# Minibinder design against a Haloprofundus Amphi-Trp domain-containing protein

A phenylalanine on the helix of the Haloprofundus Amphi-Trp domain-containing protein stands out at this site: side chains from all three strands and the helix of the 68-residue starting minibinder gather around it. The structures and binding effects described here are predicted, not measured.

Target sequence: MADKTQSKQERTGPEFAGYLRRIADEFDSGGDVRLSIGNKEVTVHPPESFDTEVSVTERSSKLRGDKETVEITAEWKVK

Starting binder: SKEHEAEQRARTPDGTITLTLTIINSPDGWQRITLRLEKDAKGGSSSAEFREFAAEAARALASRSKSQ

Folding the sequences together gives this model.
């Protein structure tokens, strides 16, 4: 059985932006990346460079309204 | 495998913006990160704020080691 940790939080605009900027700062620092998941810190070990995949989806619906999604995925081998 | 997920939601006058950060640690030593930014706005176009957040998310994963 896979372990899962999940956190959901509601934020002000500045708090939301701050979370994103902290992620960017960690990746920019080089070395290991420490990320906050709720009250827990998770560390990942990205290499100096890695492949990314970006997906952009735009949906327009008279029933549901407009929805825009940007998804960015990256993976690497830790070694 | 172990999975960690954090969802951050911000309500704006023209919709809700959601960021989901997902981290997966696989048994064979692979790690995966997914950042998903989503805006739900009825009848509106995307805001400059959402585009700025999406650009920041893309930059967070693309500018790892000072590549310019």
């Amino acid at each position: 059985m896979a372990d899962k940790t999940q956190s959901k939080q509601e934020r002000t605009g500045p708090e939301f932006a701050g979370y994103l900027r902290r992620i960017a700062d960690e990746f920019d620092s080089g070395g290991d990346v420490r990320l906050s998941i709720g009250n827990k810190e998770v560390t990942v070990h990205p290499p100096e460079s890695f492949d990314t995949e970006v997906s952009v989806t735009e949906r327009s619906s008279k029933l549901r309204g407009d929805k825009e999604t940007v998804e960015i995925t990256a993976e690497w081998k830790v070694k | 495998s172990k999975e960690h997920e954090a969802e951050q939601r911000a309500r704006t006058p023209d919709g809700t913006i959601t960021l989901t950060l997902t981290i997966i640690n696989s048994p064979d030593g692979w790690q995966r990160i997914t950042l998903r930014l989503e805006k739900d706005a009825k009848g509106g176009s995307s805001s400059a704020e959402f585009r700025e957040f999406a650009a920041e998310a893309a930059r967070a994963l693309a500018s790892r080691s000072k590549s310019q």

That phenylalanine is target F16. The binder's first strand pairs with target D3 through R11, its third strand pairs with target D66 through V78, and its second strand and helix cover hydrophobic side chains between them. Swaps always refer to binder positions. Each mutant is made from, and compared with, the parent sequence, meaning the best design so far.

## The paired strands and the helix face

E5R+G43D ranks about level with the parent sequence and is set aside. On the first strand, arginine keeps the backbone hydrogen bonds to target T5 and S7 but loses glutamate's bond to target Q6. Binder loop position 43, which only grazes the target as glycine, makes no lasting contact as aspartate.

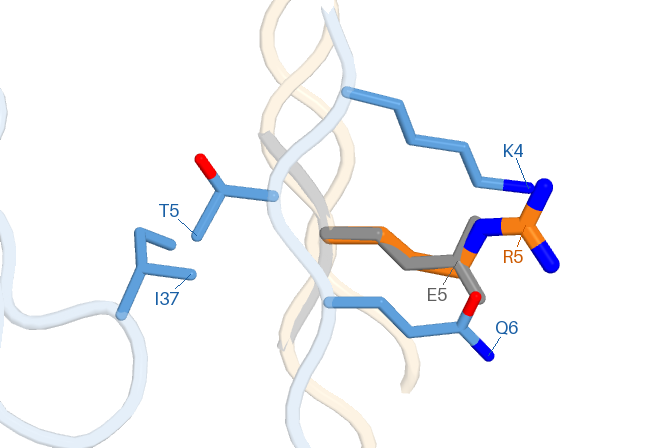
E5R near target K4, T5 and Q6, with the old side chain gray, the new one orange and target residues blue. Here and below, any dashes link polar atoms that lie close in one sampled model; only those that persist from model to model count as bonds in the text.

I33V+E56L ranks better and becomes the parent sequence. The smaller valine on the third strand stays against target W76 and trades target F27 for V44. On the binder helix, leucine keeps the contact with target L20 and adds target R21. Replacing a charge beside a leucine with a nonpolar side chain plausibly improves packing, though neither swap is tested alone.

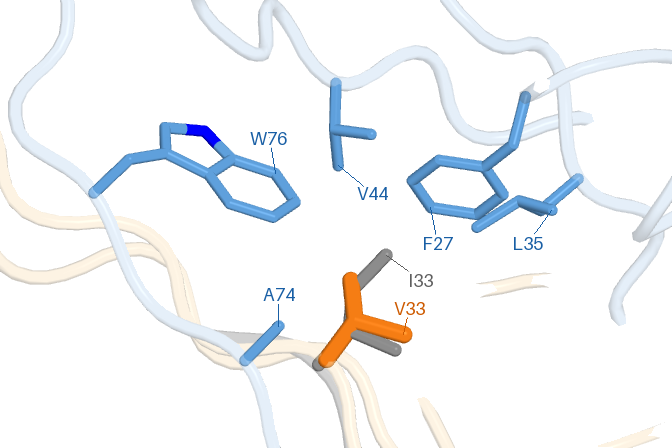
I33V among target F27, V44, A74 and W76.

H4Y+R32S leaves predicted binding essentially unchanged, so the parent sequence stays. Tyrosine on the first strand covers target I37 and V42, as histidine does, and also reaches target T5. Serine on the third strand gives up arginine's salt bridge to target E75 and its contact with target T73. A gain and a loss may cancel, or both may be minor.

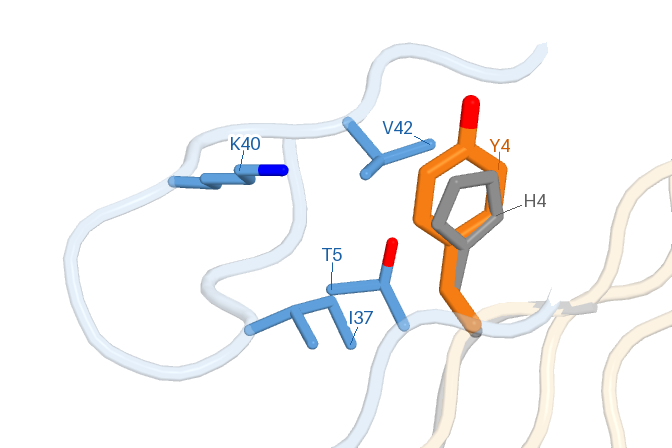
H4Y beside target T5, I37 and V42.

E3R+R9D scores alongside the parent sequence and is dropped. Both swaps reverse a charge on the first strand, and binder position 3 loses contact with target K4. Backbone pairing survives at both sites, which may explain the tolerance.

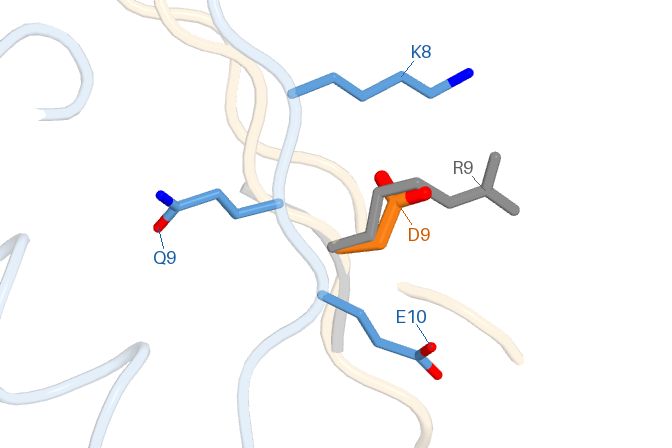
R9D opposite target K8, Q9 and E10.

K39R+L61V is expected neither to help nor to hurt, and is not kept. Arginine on the third strand gains a salt bridge to target E68. On the helix, the shorter valine still meets target I72 but no longer reaches target F27, so thinner packing may offset the new charge pair.

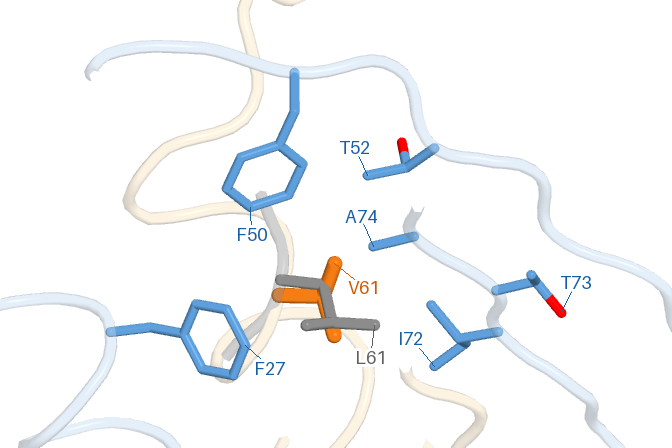
L61V near target F27, F50 and I72.

With E38Q+L56I, the ranking holds steady and the parent sequence stands. Glutamine on the third strand lies against target K67 as glutamate does, and isoleucine preserves the helix contacts with target L20 and R21. Binder position 56 appears to accept either branched hydrophobic residue.

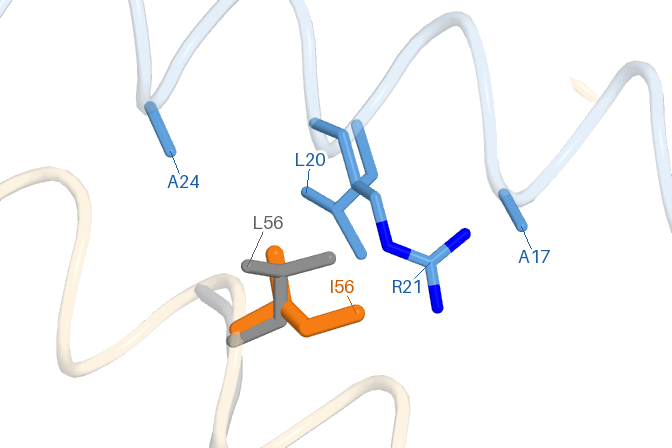
L56I facing target A17, L20, R21 and A24.

## The hydrophobic core and its rim

E3V+L21M makes no real difference to predicted binding and is discarded. Valine retains the first-strand pairing and the contact with target K4. On the second strand, methionine keeps target L35 while exchanging target I37 for target I23, a move between hydrophobic neighbors that probably offers little net gain.

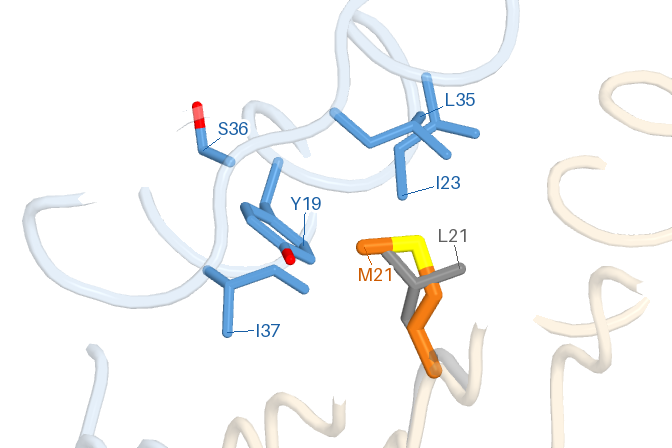
L21M among target Y19, I23, L35 and I37.

R36S+K39Y ties with the parent sequence, which remains in place. Serine loses arginine's salt bridge to target E71 and only brushes the neighboring strand. Farther along the binder's third strand, tyrosine keeps lysine's backbone bond to target E68 without adding a contact of its own.

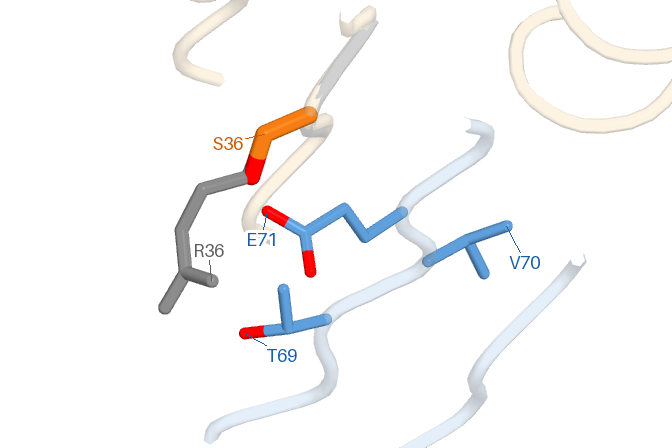
R36S across from target T69, V70 and E71.

For E3V+F53L, predicted binding is about the same, and neither swap is retained. Valine again preserves the strand pairing. Leucine on the binder helix touches target F16, A17 and L20 just as phenylalanine does, suggesting that this patch can be covered without an aromatic ring.

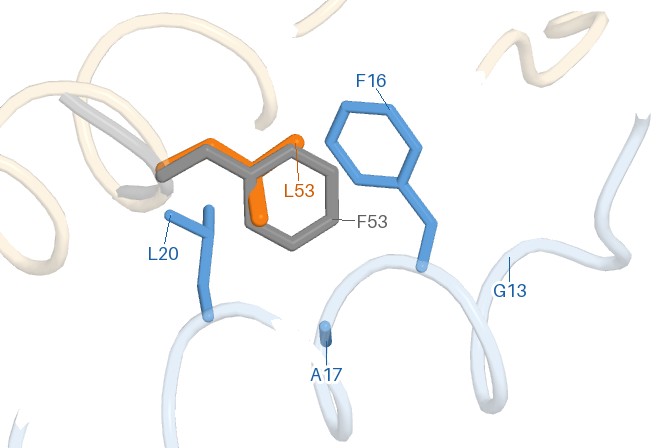
F53L against target F16, A17 and L20.

H4Y+A10L scores above the parent sequence and replaces it. Tyrosine again adds target T5 to its contacts with target I37 and V42. Near the other end of the first strand, alanine touches only target F16, whereas leucine also spans target T12 and G13, where the target helix begins. Nearby, binder K2 and E3 gain salt bridges to target D3 and K4, respectively.

Because H4Y brings no gain when paired with R32S, leucine filling space beside target F16 is an appealing explanation. However, R32S could be masking a benefit from tyrosine, so the credit belongs to the pair.

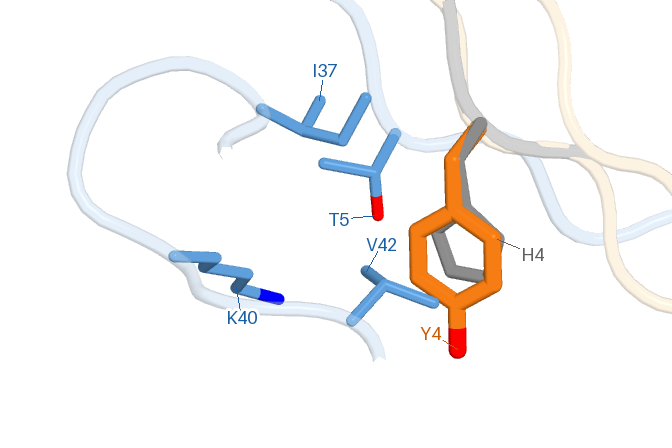
H4Y with target T5, I37, K40 and V42.

## Around the target's termini

I17V+R32K ranks no better or worse than the new parent sequence and is left behind. Valine on the second strand still reaches target F16. Lysine lies along target T73 and E75 but lacks arginine's salt bridge to the latter. Together with the R32S mutant, this suggests that the bridge is dispensable.

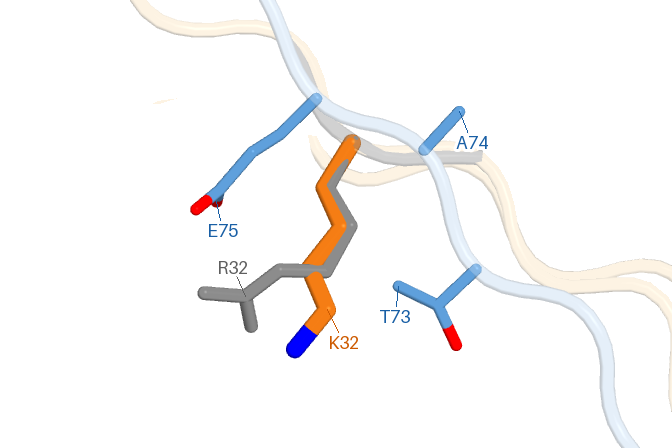
R32K next to target T73, A74 and E75.

D28W+W30T has little effect on the ranking and is not adopted. The tryptophan placed in the binder loop finds no stable partner, where aspartate skims target K77. Threonine on the third strand keeps target E75 but loses the old ring's contacts with target W76 and K77, which seem to contribute little.

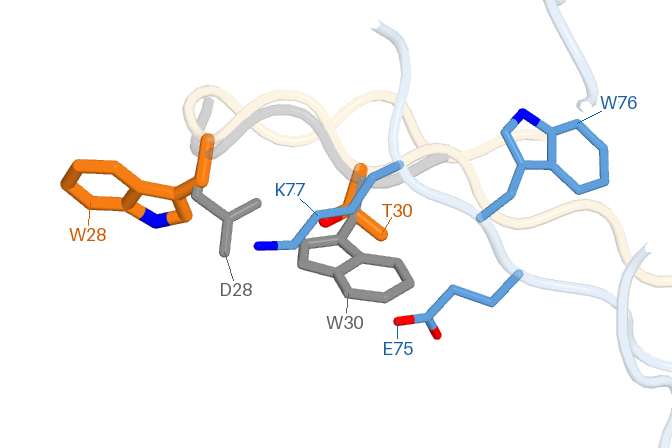
W30T and D28W near target E75, W76 and K77.

K2Q+G29S comes out even, leaving the parent sequence unchanged. Glutamine at the start of the first strand forfeits a salt bridge to target D3 and a hydrogen bond to target T5. Serine maintains glycine's backbone bond from the third strand to target V78. Polar contacts near a chain end compete with water, which may be why losing these costs little.

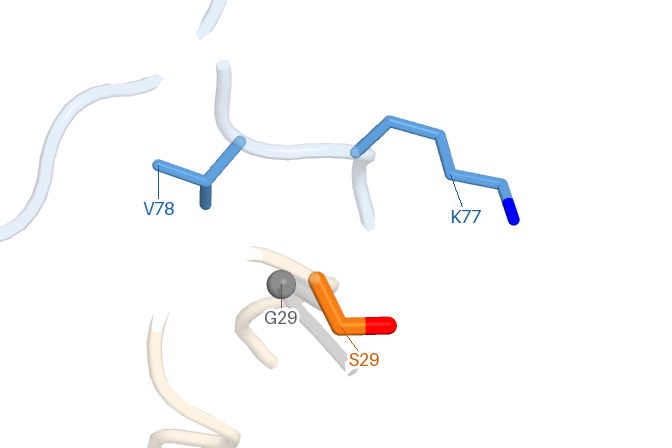
G29S beside target K77 and V78.

## The strand edges and the end of the binder helix

Predicted binding is weaker with Q8W+A41Y, and the mutant is rejected. On the first strand, tryptophan contacts target R11, F16 and Y19 as glutamine does, but loses the hydrogen bond to target R11. Tyrosine at the end of the third strand adds packing against target D66 and E68, plus a hydrogen bond to the latter. The lost bond or the bulk of either ring could be responsible; the pair does not separate these possibilities.

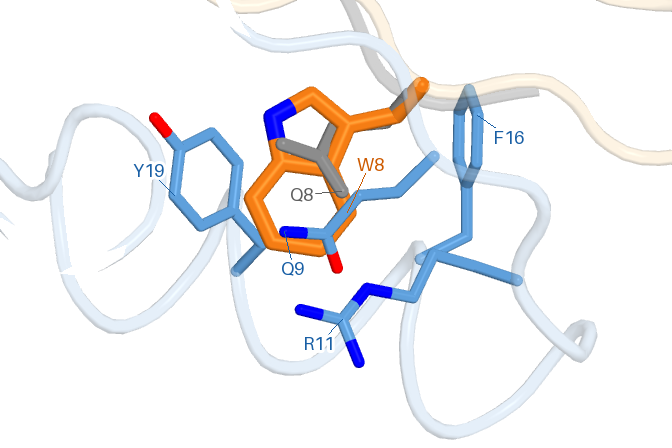
Q8W among target R11, F16 and Y19.

Predicted binding is stronger with K39Y+A62M, and both swaps carry forward. Tyrosine keeps the backbone bond to target E68. Methionine, late in the binder helix, lightly touches target T52 and V54, where alanine has no steady partner, while binder S63 loses its hydrogen bond to target D28. These contacts do not explain the gain. K39Y also appears in an earlier tie, but its partner and parent sequence differ there, so methionine's effect is not isolated.

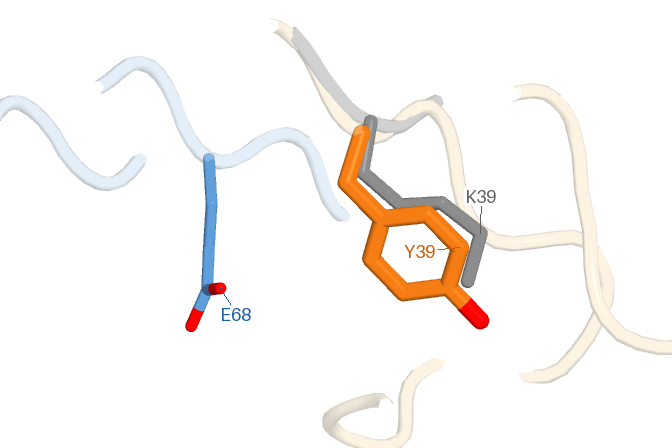
K39Y next to target E68.

E3V+S67N scores on a par with the parent sequence and is not taken up. Valine removes the salt bridge to target K4 while preserving packing and backbone pairing. Binder position 67, in the tail, has no lasting target contact as either serine or asparagine.

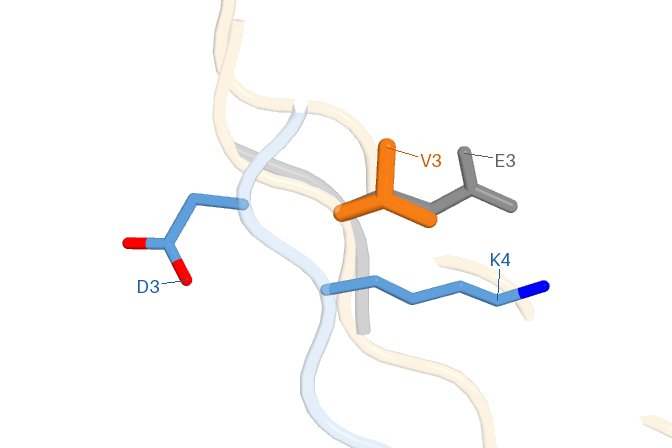
E3V beside target D3 and K4.

## The interface as a whole

The best design carries H4Y+A10L+I33V+K39Y+E56L+A62M. It ranks far better than the starting binder, and its interface is predicted with confidence.

Final binder: SKEYEAEQRLRTPDGTITLTLTIINSPDGWQRVTLRLEYDAKGGSSSAEFREFAALAARALMSRSKSQ

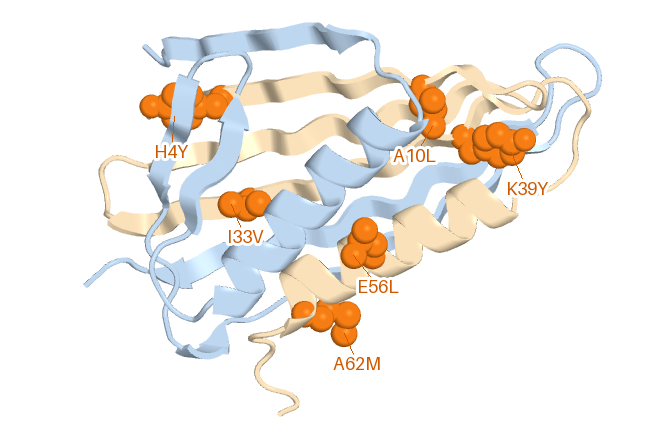
The final complex, with the target pale blue, the binder pale orange and side chains that differ from the start as orange spheres.

The predictions favor a binder that pairs its backbone with both target strands and fills the space between them with nonpolar side chains. Binder L10, I17, L19, L37 and F53 surround target F16. Binder Y4 covers target I37 and V42, V33 meets target V44 and W76, and L56 rests on target L20.

The favored combinations are tyrosine at binder position 4 with leucine at 10, valine at 33 with leucine or isoleucine at 56, and, for unclear reasons, tyrosine at 39 with methionine at 62. Binder positions 17, 21, 53 and 61 appear to tolerate the other hydrophobic residues tried.

Rearranging charges along the strands brings no evident predicted gain, nor does the mutant with tryptophan in the loop at binder position 28. The models favor keeping binder Q8, with its hydrogen bond to target R11, and avoiding large aromatic residues at binder positions 8 and 41 together.